# Interface edits in a minibinder against a TfoX N-terminal domain-containing protein

The target was a TfoX N-terminal domain-containing protein from Flavobacteriales.

Target sequence: MTWDDALKVYDDITEACNGFERKGKKMIYTSSNGYMFTLLNKDGEIGIRLPKEKTAKFMETYNTGFYYSYGAKMKDYVLVPESLWSNKKLMVNYFEQSFAYVNSLPPK

Starting binder: NRLAELNSKYINYFADLGPDMTAEQIKEAAKKAAKEGVFKDFMQMIIDFMEDNGIDASEFKEYLKQ

Predicted starting complex, target first:
């Protein structure tokens, strides 16, 4: 899968969500309440920010790990396995959970 | 690796502040990072963000050539 194909998948998911939109052209992200909460990195990988307890459960459930962007481990972000991307309902659900999470944090 | 730790610290800090920073705040963050010896990775992220938002990143691109 090319990076452009990964961006189309990311955009299809974000366009199905409510309350936020994709930002950036090179640095692809969503943000709300002053926090980024989903990313597409240079390797074409999707990361989702979740509460710490939910990150652990996600990693165990889907046999995945921490997410990296620009070579850095992103705090509380999970790497979404590419095998999940075709499950658009699941992906939209996690994007919206992440959106709700960052909106529960103190406003920036 | 200490450089990797500092890079991760700055990238995560930006993820929580960058969306709301003004062009001047972004430039000041980049200058501070350059003075502290931070890191092609973080500087590349800042350059990408600046260019995505129509901010001139030429000064900081020269840093990457060193």
């Amino acid at each position: 899968m090319t990076w452009d194909d990964a961006l189309k998948v990311y955009d299809d998911i974000t366009e199905a969500c409510n309350g936020f939109e994709r930002k950036g052209k090179k640095m692809i992200y969503t943000s709300s309440n002053g926090y980024m909460f989903t990313l597409l990195n240079k390797d074409g990988e999707i990361g989702i920010r979740l509460p710490k307890e939910k990150t652990a459960k996600f990693m165990e459930t889907y046999n995945t790990g921490f997410y990296y962007s620009y070579g850095a481990k992103m705090k509380d972000y999970v790497l979404v396995p590419e095998s999940l991307w075709s499950n658009k309902k699941l992906m939209v659900n996690y994007f919206e959970q992440s959106f709700a999470y960052v909106n529960s944090l103190p406003p920036k | 690796n200490r450089l990797a730790e500092l890079n991760s610290k700055y990238i995560n800090y930006f993820a929580d502040l960058g969306p709301d920073m003004t062009a001047e705040q972004i430039k000041e963050a980049a200058k501070k990072a350059a003075k502290e010896g931070v890191f092609k990775d973080f500087m590349q992220m800042i350059i990408d963000f600046m260019e995505d938002n129509g901010i001139d990143a030429s000064e900081f691109k020269e840093y990457l050539k060193q």

All structures and binding effects here came from computation, not measurement.

## I11N + D41Y

I11N + D41Y ranked lower than the starting design, which remained the parent, meaning the best design so far. Binder Ile11, in helix 1, had rested against target Tyr70, Ala72 and Met74, and binder Asp41, in helix 3, had touched the same tyrosine. The candidate could not be placed reliably. A polar asparagine may have suited that largely nonpolar patch poorly, but either edit could have been responsible.

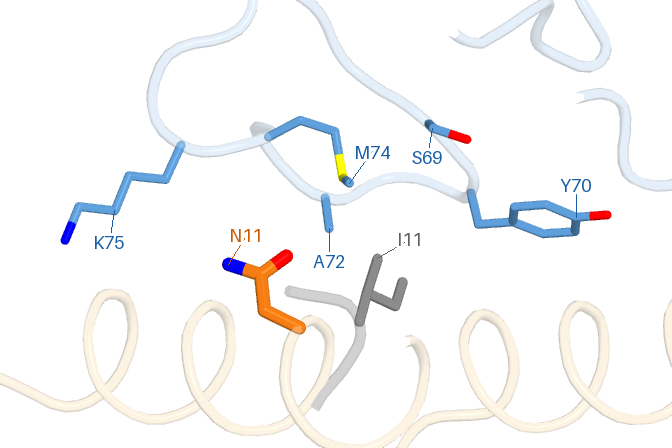
I11N beside target Tyr70, Ala72 and Met74, with the old side chain gray, the new one orange and target residues blue. In every panel, a dashed line is a polar contact in that particular model; some don't hold up in repeat predictions, and the text doesn't count them.

## D41A

D41A was predicted to be damaging. It shortened the binder side chain that had leaned on target Tyr70, and no dependable model of the complex emerged. Alanine may have been too small to maintain that contact.

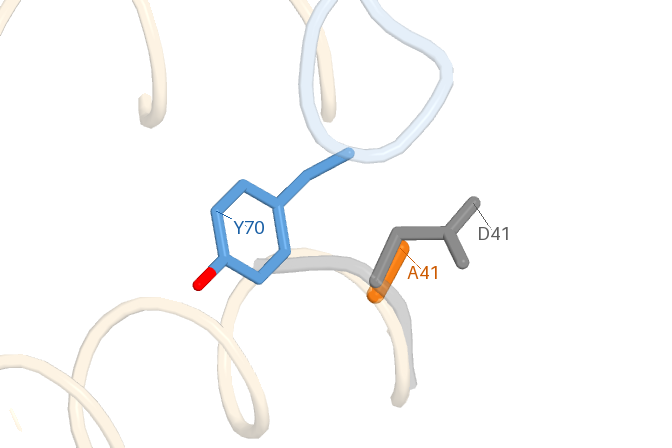
D41A next to target Tyr70.

## D20S + D41Q

D20S + D41Q ranked far higher and became the parent. Binder Asp20 had only grazed target Gly34 and Lys108, whereas Ser20 settled against that lysine. Binder Gln41 stayed on target Tyr70. Elsewhere, binder Pro19 gained target Gly34 and binder Phe49 gained target Met36, while binder Phe14 lost target Met27.

Both edits removed a negative charge, and neutral groups are generally easier to shield from water. That may have helped the binder seat itself, although neither edit could be credited alone.

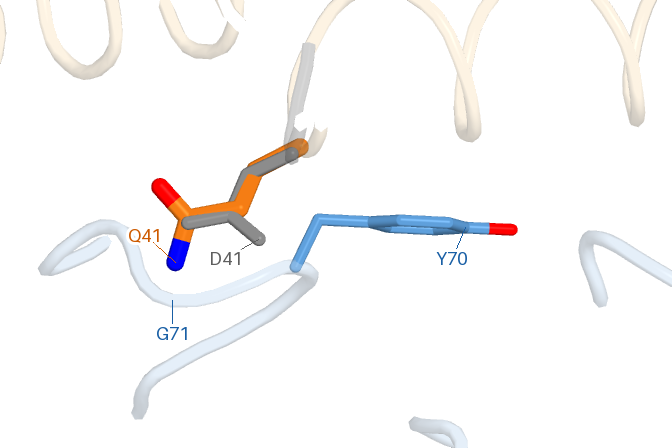
D41Q with target Tyr70 and Gly71.

## I11V + F49Y

With I11V + F49Y, the candidate was predicted to bind much worse. Binder Val11 kept target Ala72 and Met74 but no longer reached Tyr70. Binder Tyr49 kept target Met27 and Tyr29 but lost Met36. Contacts along helix 1 also shifted, with binder Ala15 and Asp16 losing their packing against target Met36 and Tyr35, respectively. Valine, a carbon smaller than isoleucine, may have underfilled its site, though the added hydroxyl at position 49 could also have contributed.

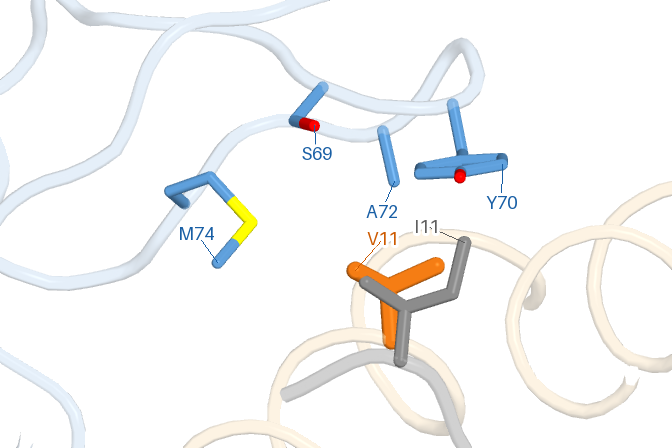
I11V among target Ser69, Tyr70, Ala72 and Met74.

## I11S + A15M

I11S + A15M was predicted to be severely damaging. Binder Ser11 lost target Tyr70 and only brushed Ala72 and Met74. Binder Met15 preserved alanine's backbone hydrogen bond to target Met36, but packed against target Met74 instead. Serine probably left the nonpolar patch poorly covered, and the methionine either failed to compensate or added a cost of its own.

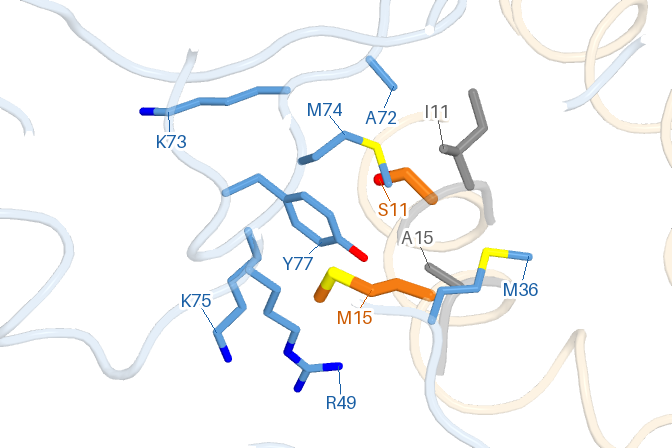
I11S + A15M near target Met36, Ala72 and Met74.

## I11Y + Q41K

The I11Y + Q41K candidate ranked far lower than the parent. Binder Tyr11 retained only target Ala72, while binder Lys41 still lay against target Tyr70. Binder Ala15 lost its backbone hydrogen bond and packing with target Met36, and binder Asp16 came away from target Tyr35. The bulky ring may have pushed helix 1 out of position, but its effect was not separated from that of the new positive charge.

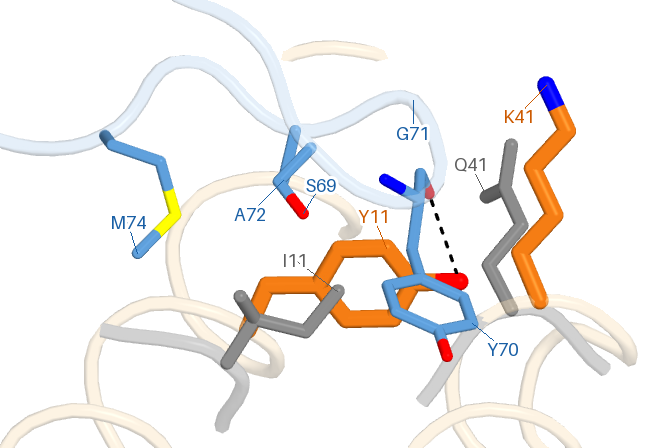
I11Y + Q41K with target Tyr70, Ala72 and Met74.

## D16I + D48M

Much worse binding was predicted for D16I + D48M. In the parent, binder Asp16 formed a salt bridge with target Arg49 and rested on Tyr35. Binder Asp48 paired with target Lys42, hydrogen-bonded to Tyr70 and touched Lys26. The candidate's placement was uncertain, but hydrophobic side chains cannot form those salt bridges, so lost charge pairing was a likely cause.

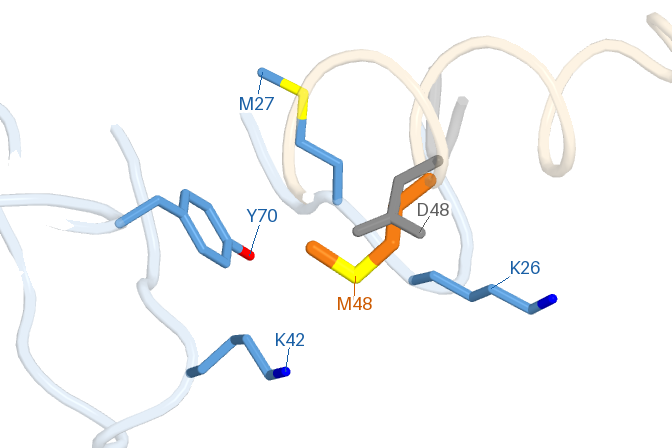
D48M amid target Lys26, Met27, Lys42 and Tyr70.

## S8D + I11R

S8D + I11R ranked much lower. Binder Ser8 had only skimmed target Ala72 and Lys73, and neither Asp8 nor Arg11 found a stable partner. Hydrogen bonds from binder Asn12 to the backbone of target Lys73 and Lys75 disappeared, as did the one between binder Ala15 and target Met36. Placing charges at or near the nonpolar patch plausibly dislodged this stretch of helix 1.

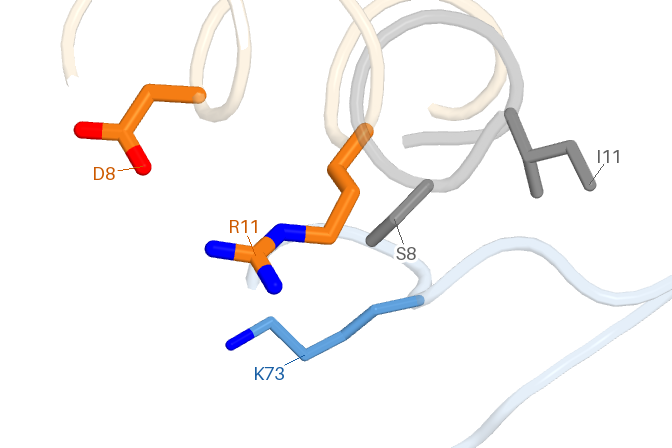
S8D + I11R near target Lys73, with the old binder superimposed on the new pose.

## A15L + Q41I

A15L + Q41I was predicted to be highly damaging. Binder Leu15 reached target Met27, Met36 and Met74 but gave up alanine's backbone hydrogen bond to Met36. Binder Ile41 remained on target Tyr70. Binder Ile11 lost target Met74, and binder Asp16 left target Tyr35 while gaining bonds to Lys108. Leucine may have wedged the helix away from the target strand, although position 41 could have shared the blame.

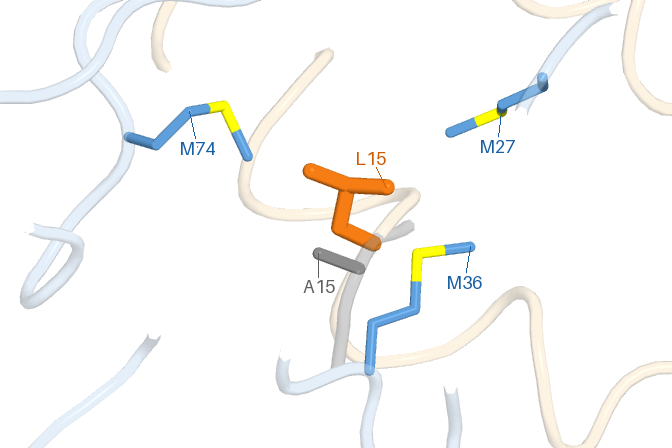
A15L with target Met27, Met36 and Met74.

## P19E

P19E was predicted to bind worse. Binder Pro19 had nestled against target Ser31, Gly34 and Met36. Glutamate instead formed a salt bridge with target Lys23 and hydrogen bonds to Tyr29 and Ser31, while binder Phe14 lost target Met36. The new polar bonds apparently did not repay the loss of proline's compact packing and backbone rigidity.

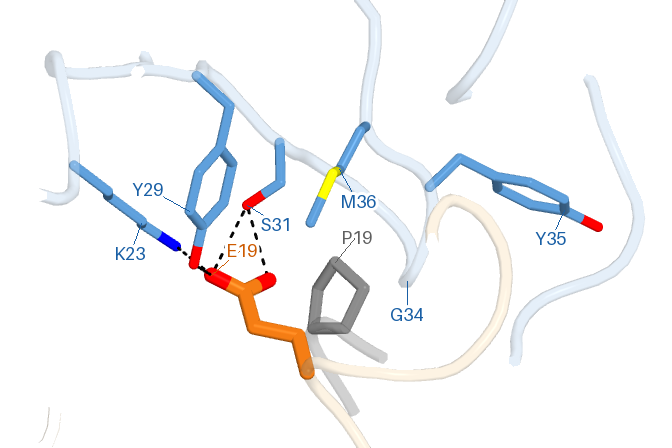
P19E among target Lys23, Tyr29, Ser31, Gly34 and Met36.

## S20W + Q44Y

The pair S20W + Q44Y ranked far lower. Binder Ser20 had sat against target Lys108, and binder Gln44 against target Tyr70. Large aromatic rings may not have fitted at one or both sites, but without a trustworthy bound model, the contacts could not explain the result.

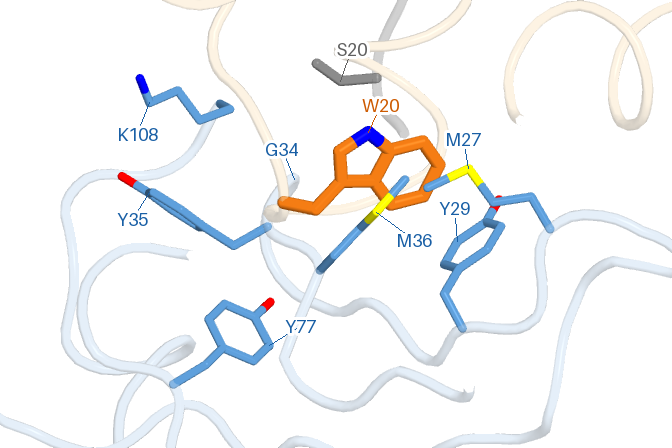
S20W near target Gly34, Tyr35 and Lys108, with the candidate overlaid on the parent's pose.

## F42M

F42M was predicted to be advantageous and joined D20S + D41Q in the parent. Binder Phe42 had made no lasting target contact, and Met42 only lightly touched target Tyr70 and Ala72. Binder Ile11 gained target Ser69, while binder Phe14 lost target Met36. Flexible methionine may have let the helices settle around that target loop, though such small contact changes offered only a partial explanation.

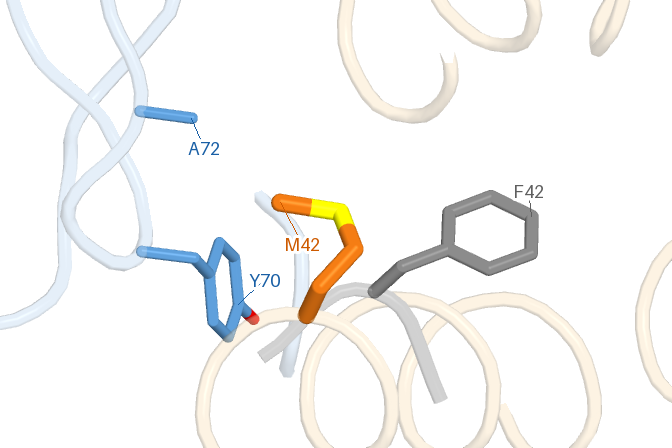
F42M beside target Tyr70 and Ala72.

## P19V + D52Q

P19V + D52Q was predicted to bind far worse. Binder Asp52 had lain along target Gly24, Lys25 and Lys26, hydrogen-bonding to the backbone of Lys25, Lys26 and Met27. A short carboxylate suits a loop presenting backbone NH groups, and the longer, neutral glutamine may have fitted poorly. Valine also replaced the binder proline that had met target Ser31, Gly34 and Met36. No reliable arrangement emerged, and either change could have mattered.

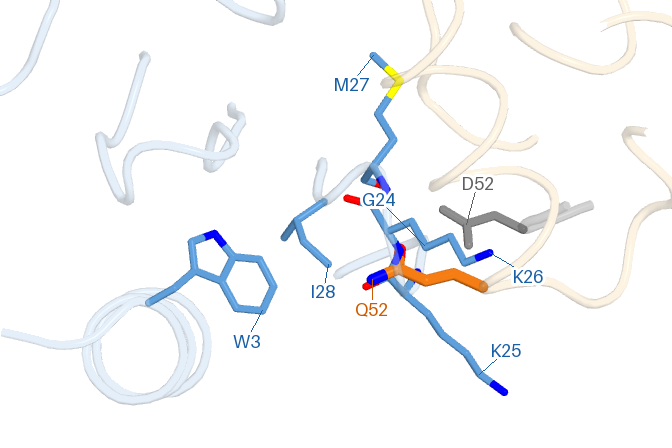
D52Q by target Gly24, Lys25, Lys26 and Met27, with the candidate overlaid on the parent's pose.

## F49Y + N53K

F49Y + N53K was predicted to be tolerated, ranking about level with the parent, and was not kept. Binder Tyr49 covered target Met27, Tyr29 and Met36 as phenylalanine had, and neither residue at binder position 53 engaged the target consistently. This pointed toward valine as the problem in I11V + F49Y, although the parent and the accompanying edit differed.

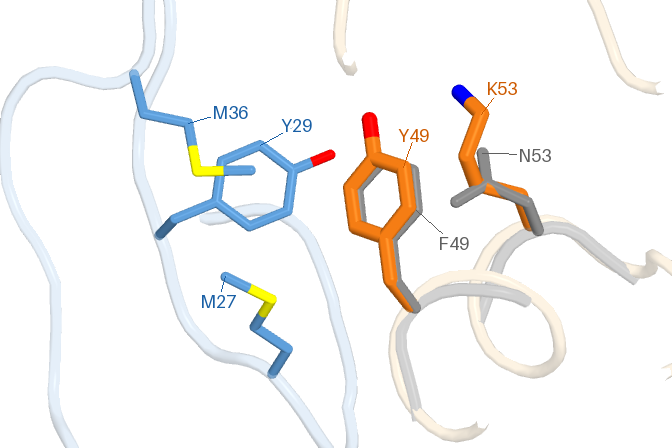
F49Y + N53K with target Met27, Tyr29 and Met36.

## L17N + Q41E

L17N + Q41E ranked higher, and both edits were carried forward. Binder Leu17 had simply leaned on target Lys108, whereas Asn17 hydrogen-bonded to it. Binder Glu41 met target Tyr70 as glutamine had. A polar amide plausibly suited the lysine better than leucine did, but this candidate alone could not apportion the gain.

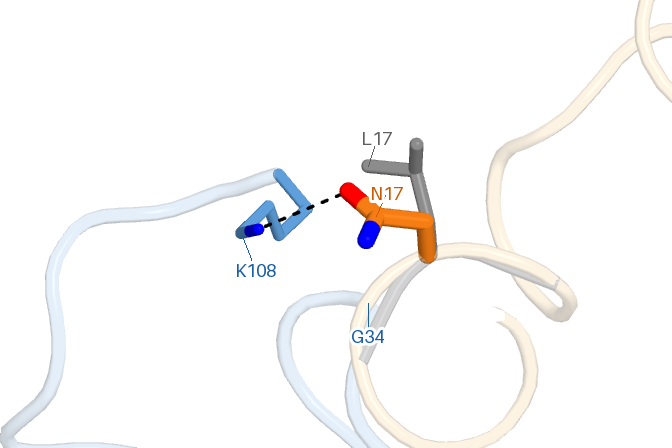
L17N near target Gly34 and Lys108.

## E41Q

Restoring glutamine with E41Q left the ranking essentially unchanged, so the parent kept Glu41. Both binder side chains rested on target Tyr70, suggesting that their shared length mattered more than the negative charge. Because this candidate retained Asn17, it identified L17N as the likely source of the preceding gain.

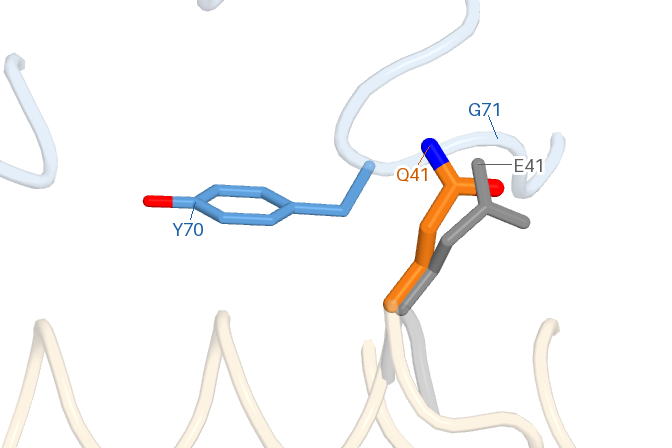
E41Q beside target Tyr70 and Gly71.

## I11M + K31R

I11M + K31R was predicted to bind about as well as the parent and was not adopted. Binder Met11 held on to target Ala72 and Met74 but lost Ser69 and Tyr70. Binder position 31, in helix 2, had no persistent target contact before or after. Methionine probably preserved enough hydrophobic bulk to stand in for isoleucine.

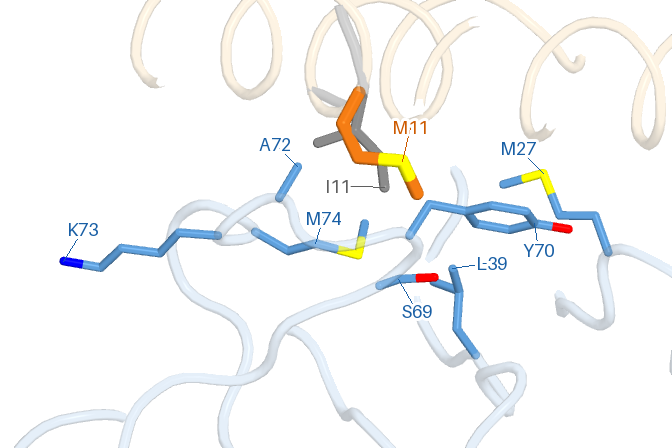
I11M, from the paired edit, with target Ser69, Tyr70, Ala72 and Met74.

## I11M

On its own, I11M was predicted to be tolerated, with no clear change in rank, and the parent kept isoleucine. Binder Met11 touched target Ser69, Ala72 and Met74, so it apparently needed no help from K31R. It again missed target Tyr70, suggesting that losing this contact was not enough to explain the earlier drops involving binder position 11.

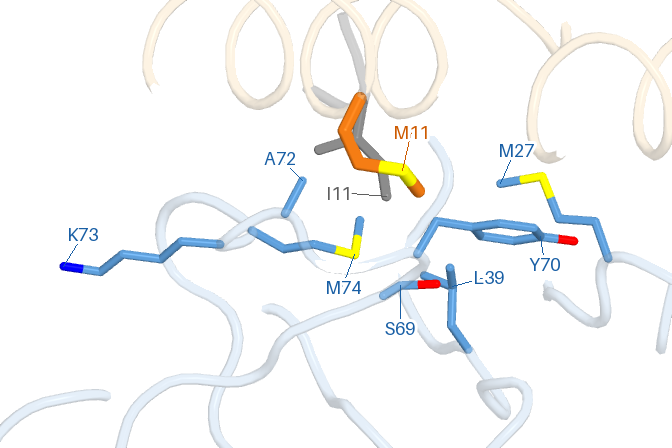
I11M alone among target Ser69, Tyr70, Ala72 and Met74.

## The resulting design

The best design carried L17N + D20S + D41E + F42M relative to the start. It ranked far higher than the starting binder, and its interface was modelled with confidence.

Final binder: NRLAELNSKYINYFADNGPSMTAEQIKEAAKKAAKEGVFKEMMQMIIDFMEDNGIDASEFKEYLKQ

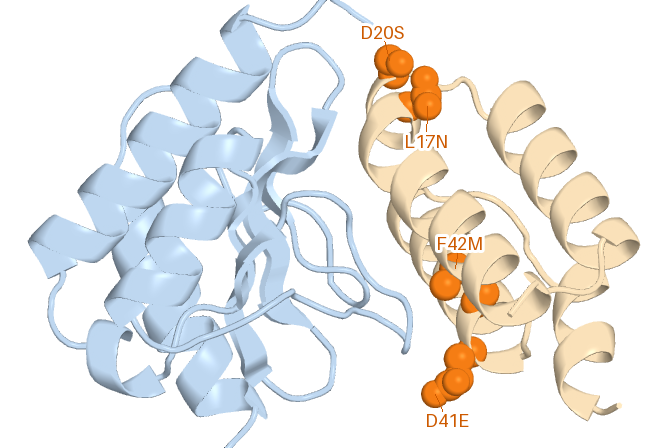
The whole final complex, with the target pale blue, the binder pale orange and side chains that differ from the start as orange spheres.

## What this target wants from a binder

Along binder helix 1, the predictions favored a medium-sized hydrophobic residue at position 11, isoleucine or methionine, against target Ala72 and Met74. They also favored a small Ala15, whose backbone bonded to target Met36, and an acidic Asp16 facing target Arg49. Binder Asn12, never edited, held the backbone of target Lys73 and Lys75. Compact binder Pro19 suited target Ser31, Gly34 and Met36, while the small polar Asn17 and Ser20 met target Lys108.

On binder helix 3, the favored pattern was glutamine or glutamate at 41 beside target Tyr70, methionine at 42, and phenylalanine or tyrosine at 49 over target Met27, Tyr29 and Met36. Binder Asp48 paired with target Lys42, and binder Asp52 gripped the target backbone from Lys25 to Met27. Binder Met45 added packing and binder Glu51 a salt bridge to target Lys26, though neither was varied.

The predictions disfavored candidates with small, polar, charged or aromatic residues at binder position 11, extra bulk at 15, large rings at 20 and 44, alanine at 41, or replacements for Pro19, Asp16, Asp48 and Asp52. Apart from D41A and P19E, those warnings came from paired edits, so they applied most firmly to the combinations tried.